The binder covered a surface of a DUF503 domain-containing protein from a Phycisphaeraceae bacterium, formed mostly by β-strands and bordered by loops. Small and hydrophobic side chains made up much of this surface, with polar and charged ones among them.

Target sequence: MFIGLLQFELRIRGSRSLKDKRRVIKSLKDKLHRHHMVSVAEVAAQDHQQLGVLGLAMVSSSPAHIERSLDRIVAKLRSLHDAELGEMSRRVVALDALEVSGEEWMDEALWTEDEVREAERLVDEPSRETGEAA

Starting binder, a 66-residue minibinder: SEEAAREFIDESLRALRRRVERAAREKGRDDEETIEEVMRQARRALEEAVEEQAERMGLSRRARRR

Predicted starting complex, target first:
């Protein structure tokens, strides 16, 4: 089992209040949760009206899946129109209590539809197939 | 703030626990001691990452010490 961590700065140049910043961050969290099984929260700079410092965590039996997901997330962050990606750091950490010395960790078999659906509920409503994509 | 970082860690651990329990069951190692050890490692990894990031950001802007 591996944990993926991404921490990053967002500069929200159009924000004029903490409420404006929180609205932008909430919109971002909604976007991320629609496509990724992640936990996302502001971890610092809570009193700064234009700077968001966020942490993101995800878990997988496949470190390759984590790396691909983080790459997609970073690309999404770089494409934002209402915020600009600043400094970031990412890492993947093995949780060795369940580490497999015989490579029993297969990429896909650890996730049931129930777990995927529940994680989507905790984050956001499923919206990939919702009628209006725009 | 430390409260926001703690919330992030707690939220992440809650999501992680279900996946850990599933993986442990599939390996036939779903005993409480094993699950608690994995959760302890995950908490440590999250805490270290948050602390390292705060330190790194302090170095990039200004030293941040309490």
């Amino acid at each position: 089992m591996f944990i993926g961590l991404l921490q990053f700065e967002l500069r929200i140049r159009g924000s004029r209040s903490l409420k404006d910043k929180r609205r932008v961050i909430k919109s971002l969290k909604d976007k991320l949760h629609r496509h990724h099984m992640v936990s996302v929260a502001e971890v610092a700079a809570q009193d700064h009206q234009q700077l968001g410092v966020l942490g993101l965590a995800m878990v997988s039996s496949s470190p390759a899946h984590i790396e691909r997901s983080l790459d997609r997330i970073v690309a999404k962050l770089r494409s934002l129109h209402d915020a600009e990606l600043g400094e970031m750091s990412r890492r993947v950490v093995a949780l060795d209590a369940l580490e497999v010395s015989g490579e029993e960790w297969m990429d896909e078999a650890l996730w049931t539809e129930d777990e995927v659906r529940e994680a989507e509920r905790l984050v956001d409503e499923p919206s990939r197939e919702t009628g209006e994509a725009a | 703030s430390e409260e926001a970082a703690r919330e992030f860690i707690d939220e992440s651990l809650r999501a992680l626990r279900r996946r850990v329990e599933r993986a442990a069951r599939e390996k036939g190692r779903d005993d409480e001691e094993t699950i608690e050890e994995v959760m302890r490692q995950a908490r440590r990894a999250l805490e270290e990452a948050v602390e390292e990031q705060a330190e790194r950001m302090g170095l990039s802007r200004r030293a941040r010490r309490r």

The binder laid two helices across the strands. The first ran past the target's Val43, Ser39 and Val59, and the second past its Leu95, Leu5 and Arg91. All structures and binding effects described here came from modelling, and none is an experimental result. Each round applied one or more swaps to the reference, meaning the best design up to that point.

## Round 1: Ala49→Ile

Ala49→Ile was predicted to leave the stability of the complex about the same. In the binder's second helix, alanine had rested on the target's Leu5, and the larger isoleucine also reached Gln7. Meanwhile the binder's Met57 lost touch with the target's Glu9, which may have offset the gain. The starting design remained the reference.

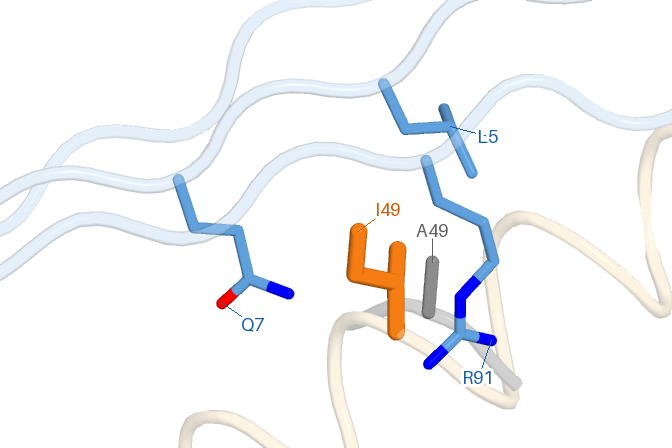
Ala49→Ile beside the target's Leu5, Gln7 and Arg91, with the old side chain in gray, the new one in orange and target residues in blue. Here and below, any dashes link polar atoms that lie close in one sampled model; the text follows the consensus of the predictions, so the two can differ.

## Round 2: Gln53→Leu

For Gln53→Leu, the prediction was no real change in stability. This second-helix glutamine had lain against the target's Gln7 and hydrogen-bonded to Ser89. Leucine touched both but could not form the bond, and the binder's Arg56 ended up near the like charge of the target's Arg91. The new packing perhaps balanced these costs. Glutamine stayed.

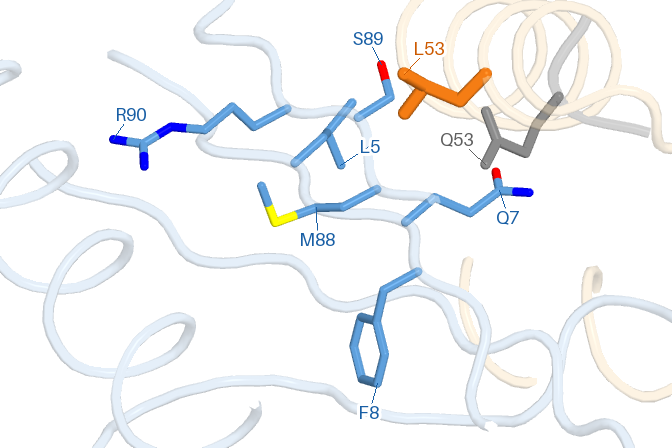
Gln53→Leu near the target's Leu5, Gln7 and Ser89.

## Round 3: Ser12→Ile

Ser12→Ile, in the first helix, was predicted neither to stabilize nor to destabilize the complex appreciably. It traded a hydrogen bond to the target's Ser39 for a hydrophobic contact with its Ala57. The position seemed to accept either chemistry, and the reference was unchanged.

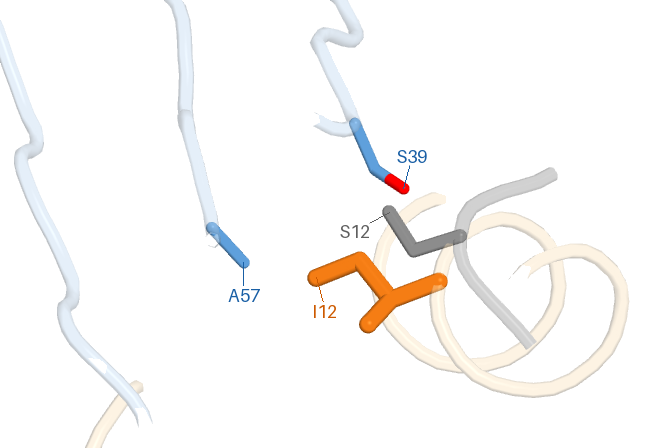
Ser12→Ile with the target's Ser39 and Ala57.

## Round 4: Ala15→Gln + Val38→Tyr

Ala15→Gln + Val38→Tyr was predicted to stabilize the complex. The first-helix alanine had made no lasting contact, whereas glutamine reached the target's Ser39. In the second helix, valine had met the target's Leu95, Ala97 and Leu98; tyrosine kept Leu95 and extended to Met1. The binder shifted, and its Gln41 lost a hydrogen bond to the target's Ala97 backbone. Longer side chains plausibly filled gaps, though neither swap could be credited separately. Both entered the reference.

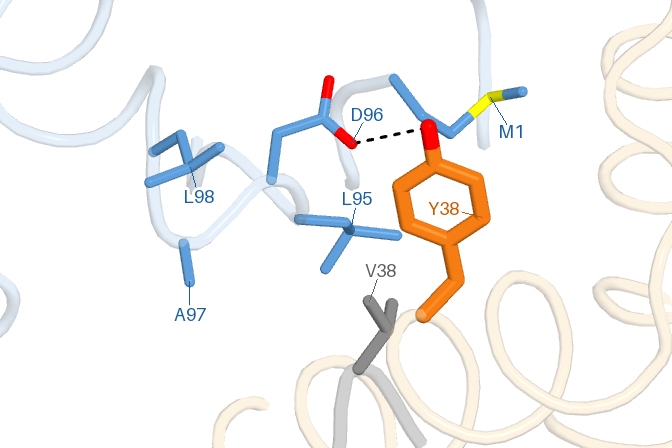
Val38→Tyr among the target's Met1, Leu95, Ala97 and Leu98.

## Round 5: Phe8→Ile + Leu16→Met + Ala23→Trp

Together, Phe8→Ile + Leu16→Met + Ala23→Trp were predicted to destabilize the complex severely. All lay in the first helix, where Phe8 had covered the target's Ala41, Val43, Gly55 and Leu56, Leu16 had touched Val59, and Ala23 had touched Met1. The variant could not be placed reliably, so its contacts were unknown. Losing the flat ring or adding a bulky tryptophan could each have spoiled the fit. None was kept.

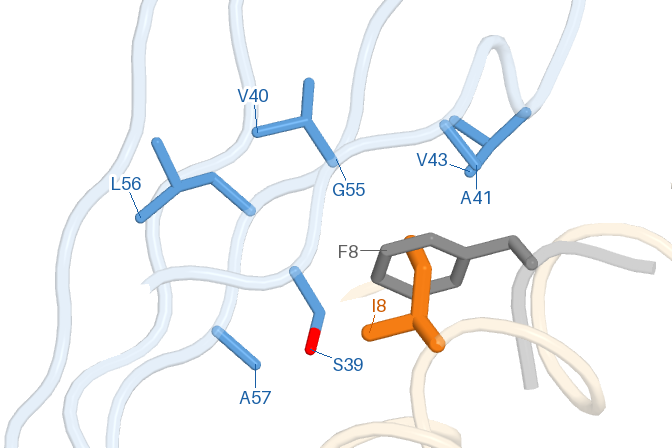
Phe8→Ile by the target's Ala41, Val43, Gly55 and Leu56.

## Round 6: Leu46→Ser

Leu46→Ser was predicted to destabilize the complex. From the binder's second helix, leucine had nestled against the target's Ile3 and Leu5. No dependable binding arrangement emerged for the variant, but a small polar serine would probably leave these hydrophobic side chains poorly covered. Leucine was retained.

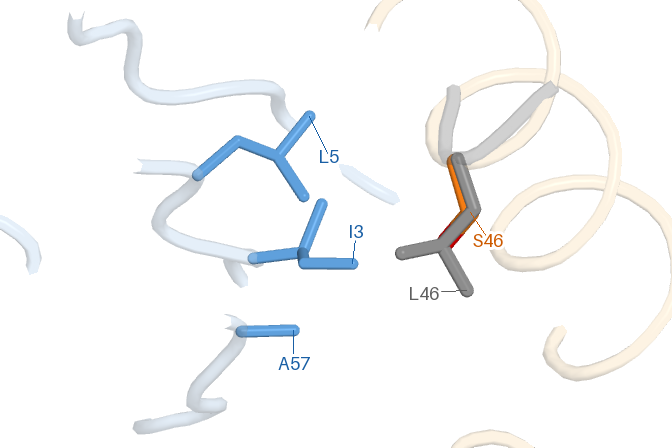
Leu46→Ser, laid onto the earlier design's pose, with the target's Ile3, Leu5 and Ala57.

## Round 7: Leu46→Lys

With Leu46→Lys, the predicted destabilization was large. Again the binder's position was uncertain. Lysine has the length that serine lacks, but it would bring a charge to the target's Ile3 and Leu5, which cannot compensate for its loss of water. Both results suggested a need for a hydrophobic side chain here, and the reference stood.

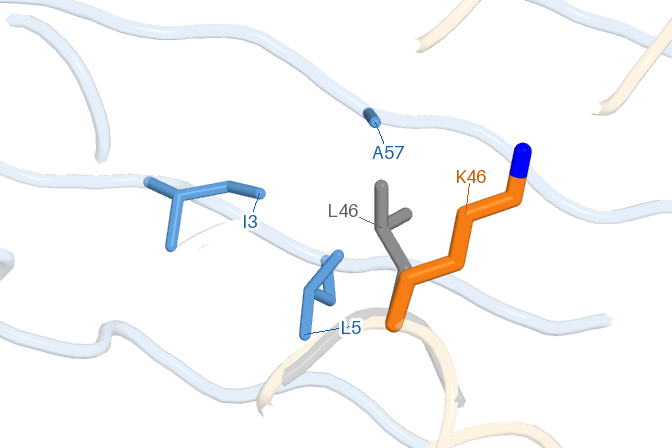
Leu46→Lys, superimposed on the earlier design's pose, next to the target's Ile3, Leu5 and Ala57.

## Round 8: Phe8→Leu + Tyr38→Phe

Phe8→Leu + Tyr38→Phe was predicted to destabilize the complex greatly. One swap removed the binder's ring from the target's Ala41 and Gly55 patch, and the other removed the hydroxyl from the ring beside its Met1 and Leu95. There was no trustworthy pose to inspect. As in round 5, losing Phe8 was a suspect but had not been isolated. Both swaps were dropped.

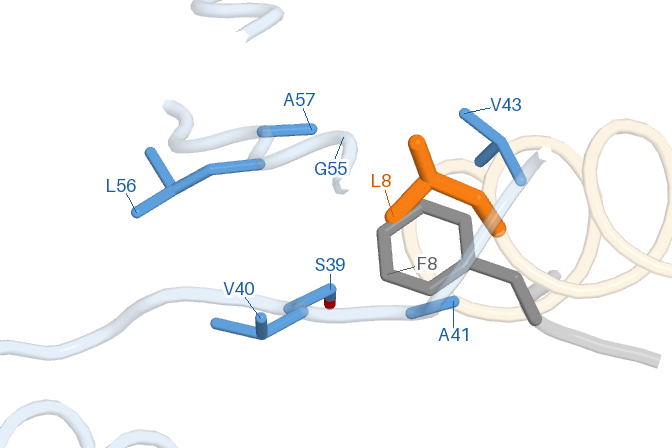
Phe8→Leu with the target's Ala41, Val43, Gly55 and Leu56.

## Round 9: Glu37→Ile

Glu37→Ile was predicted to stabilize the complex. The second-helix glutamate had only grazed the target's Ala97, while isoleucine settled against Ala97 and Val100, nonpolar neighbours that likely suited it better than a charge. The binder also moved: its Val20 met the target's Val59 and its Glu26 hydrogen-bonded to Ser61, while its Gln15 left Ser39. This design became the reference.

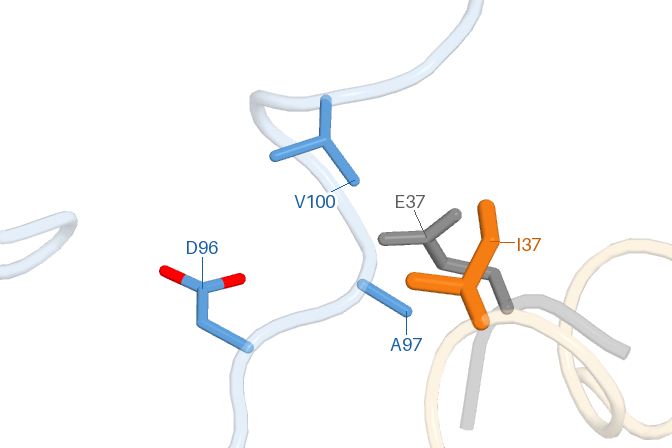
Glu37→Ile alongside the target's Asp96, Ala97 and Val100.

## Round 10: Ala49→Arg

A large predicted destabilization followed Ala49→Arg. The binder's alanine had been in only light contact with the target's Leu5 and Gln7, and the variant had no reliable placement. Since isoleucine had been tolerated, added bulk alone seemed an unlikely cause. A long, positively charged side chain near the target's Arg91 was a more plausible one. The swap was discarded.

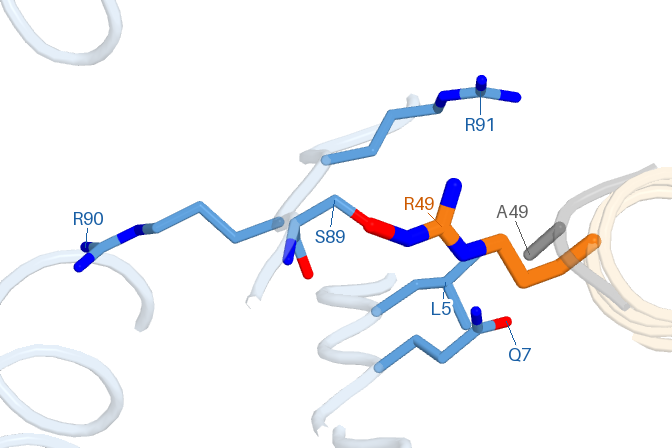
Ala49→Arg near the target's Leu5, Gln7, Ser89 and Arg91.

## Round 11: Ile37→Tyr + Arg44→Asn

The pair Ile37→Tyr + Arg44→Asn was predicted to destabilize the complex. Tyrosine touched the target's Leu98 in place of Ala97 and Val100, while binder position 44 made no steady contact before or after. The binder's Glu26, Gln41 and Gln53 lost hydrogen bonds to the target's Ser61, Asp96 backbone and Gln7, respectively. The ring may have fitted poorly, but asparagine also tends to weaken helices. Neither was adopted.

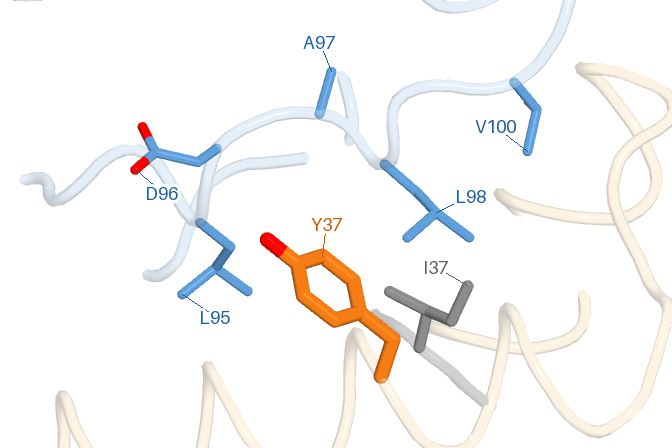
Ile37→Tyr with the target's Ala97, Leu98 and Val100.

## Round 12: Glu11→Gln

Glu11→Gln was predicted to stabilize the complex substantially. In the first helix, glutamate had merely brushed the target's Ser39. Glutamine hydrogen-bonded to Ser39 and to the backbone of Val40. The two side chains are nearly the same size, but an amide can donate hydrogen bonds and is easier to bury than a carboxylate, which probably explained the gain.

Elsewhere, the binder's Gln53 bonded to the target's Leu54 backbone, while its Glu26 and Ile37 lost the target's Ser61 and Val100, respectively. The swap joined the reference.

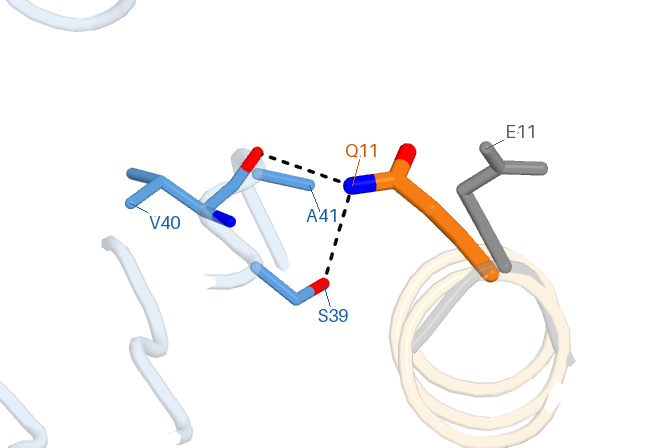
Glu11→Gln beside the target's Ser39, Val40 and Ala41.

## Round 13: Ala23→Leu + Ala49→His + Val50→Thr

In combination, Ala23→Leu + Ala49→His + Val50→Thr were predicted to stabilize the complex. At binder position 23, leucine kept alanine's contact with the target's Met1 and added Val59 and Ser60. At position 49, alanine had touched the target's Leu5 and Gln7; histidine lay against Leu5, Leu6, Ser89 and Arg91 and hydrogen-bonded to Ser89. Threonine, like valine before it, scarcely reached the target's Gln7. The binder's Gln53 moved its hydrogen bond from the target's Leu54 backbone to Ser89.

A compact, mostly neutral, polar ring may have suited this mixed patch better than arginine, although no swap was isolated. All three were carried forward.

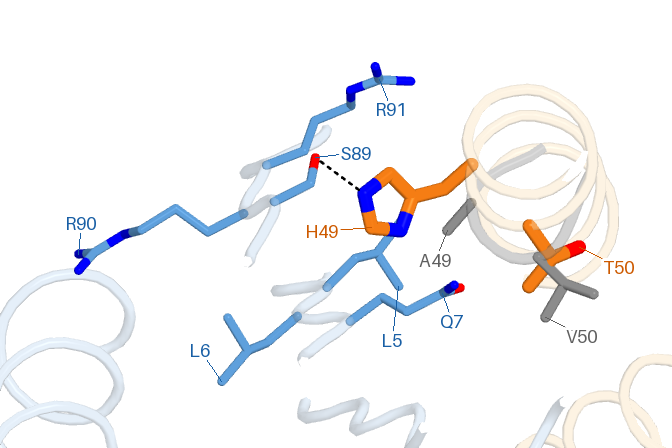
Ala49→His + Val50→Thr with the target's Leu5, Gln7, Ser89 and Arg91.

## Round 14: Phe8→Leu

On its own, Phe8→Leu was predicted to destabilize the complex sharply. Phenylalanine had spanned the target's Ala41, Val43, Gly55 and Leu56, but leucine met only Glu42. The binder shifted, its Ala4 left the target's Val43, and its Gln11 lost the bonds to Ser39 and Val40, although its Ser12 backbone gained one to Ser39.

Alanine and glycine leave a shallow floor that a flat ring can probably cover better than a branched chain. This could also account for rounds 5 and 8. Phe8 stayed.

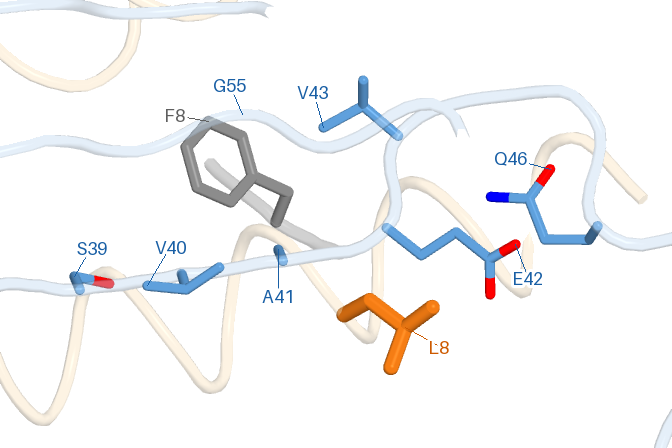
Phe8→Leu among the target's Ala41, Glu42, Val43 and Gly55.

## Round 15: Ala45→Phe + Glu52→Lys

Ala45→Phe + Glu52→Lys, both in the second helix, was predicted to destabilize the complex. Phenylalanine kept alanine's contact with the target's Val93 and added Ile3, Leu5 and Arg91. Lysine, however, gave up glutamate's salt bridge to Arg91 and found no lasting partner, and the binder's His49 lost the target's Leu6 and Ser89. Charge reversal, crowding by the ring, or both may have outweighed the extra packing. The reference was kept.

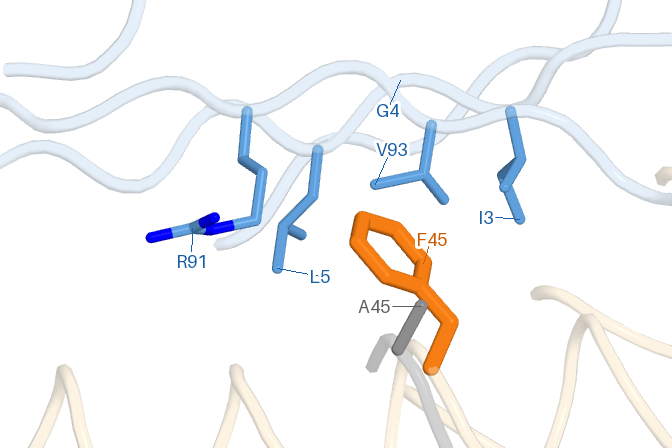
Ala45→Phe by the target's Ile3, Leu5, Arg91 and Val93.

## Round 16: Arg19→Ile

Predicted stability was essentially unchanged by Arg19→Ile. Both side chains reached from the first helix to the target's Met37 and Val59, suggesting that arginine served mainly through its hydrocarbon portion. Arginine remained in the reference.

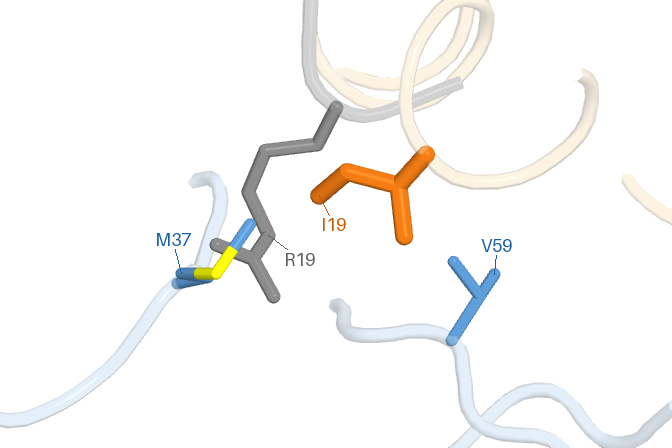
Arg19→Ile against the target's Met37 and Val59.

## Round 17: Arg19→Tyr + Leu23→Gln + Ala42→Leu

Arg19→Tyr + Leu23→Gln + Ala42→Leu was predicted to destabilize the complex. Tyrosine kept the target's Met37 but lost Val59. Glutamine also lost Val59, while retaining Met1 and Ser60 and hydrogen-bonding to Ser61. In the second helix, Leu42 added the target's Ile3 and Val59 to alanine's contact with Leu95.

The binder's Tyr38, Ala45 and Leu46 parted from the target's Asp96, Val93 and Leu5, respectively. The larger Leu42 may have propped that helix away, but the swaps' effects could not be separated. None was retained.

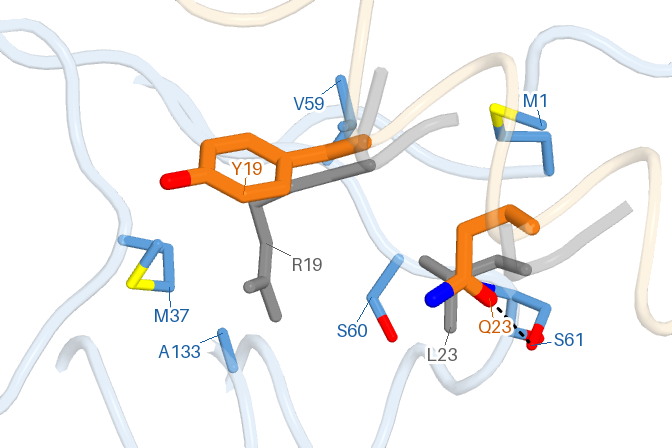
Leu23→Gln and Arg19→Tyr with the target's Met1, Met37, Val59, Ser60 and Ser61.

## Round 18: Phe8→Tyr

Phe8→Tyr was predicted to leave the complex about as stable as before. Tyrosine preserved the ring's contacts with the target's Ala41, Val43, Gly55 and Leu56, and added a hydrogen bond to the Leu56 backbone. Other contacts changed in both directions: the binder's Thr50 bonded to the target's Gln7, for example, while its Gln11 lost the bond to Ser39. The result supported the ring as the important feature. Phenylalanine stayed.

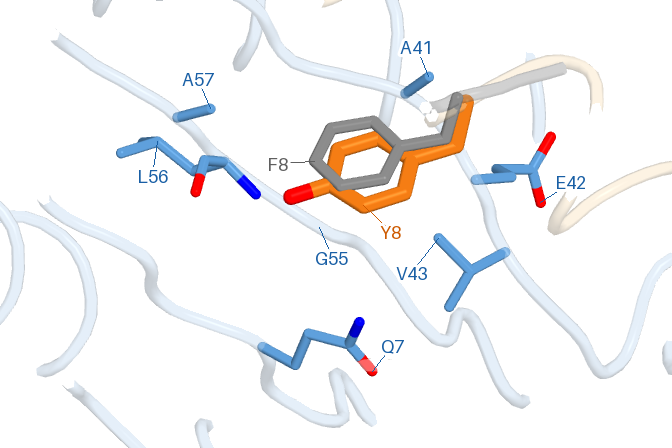
Phe8→Tyr with the target's Ala41, Val43, Gly55 and Leu56.

## The resulting design and the target's preferences

The best design was the reference from round 13, carrying Glu11→Gln + Ala15→Gln + Ala23→Leu + Glu37→Ile + Val38→Tyr + Ala49→His + Val50→Thr. It was predicted to form a much more stable complex than the starting binder, and its interface was modelled with confidence.

Final sequence: SEEAAREFIDQSLRQLRRRVERLAREKGRDDEETIEIYMRQARRALEEHTEEQAERMGLSRRARRR

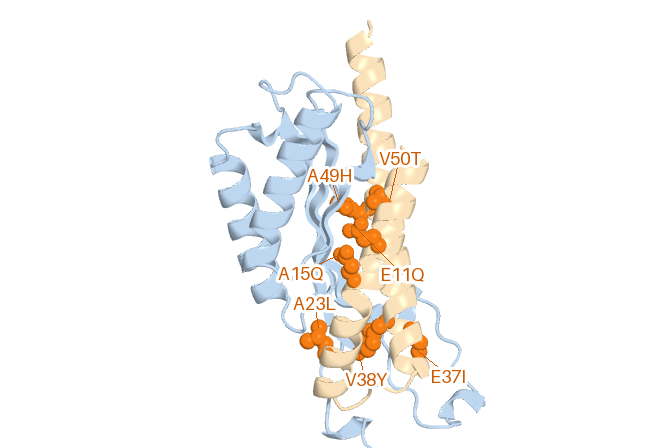
The whole final complex, with the target in pale blue, the binder in pale orange and side chains that differ from the start as orange spheres.

The predictions most clearly favored an aromatic ring at binder position 8, over the target's Ala41 and Gly55, and a hydrophobic residue such as leucine at 46, against the target's Ile3 and Leu5. They preferred glutamine to glutamate at 11, facing the target's Ser39 and Val40 backbone, and isoleucine to glutamate at 37, by its Ala97.

The binder's Gln15, Leu23, Tyr38 and His49 had support only as parts of combinations, reaching the target's Ser39, Val59, Leu95 and Ser89, respectively. An acid at binder position 52 looked worth keeping opposite the target's Arg91. Positions 12, 19 and 53 accepted aliphatic replacements without predicted benefit.

The models argued against a branched aliphatic residue at binder position 8, a small polar or charged one at 46, and arginine at 49. Less certainly, they disfavored lysine at 52, tyrosine at 37, and extra bulk at 42 or 45, where new contacts came with the loss of existing ones nearby.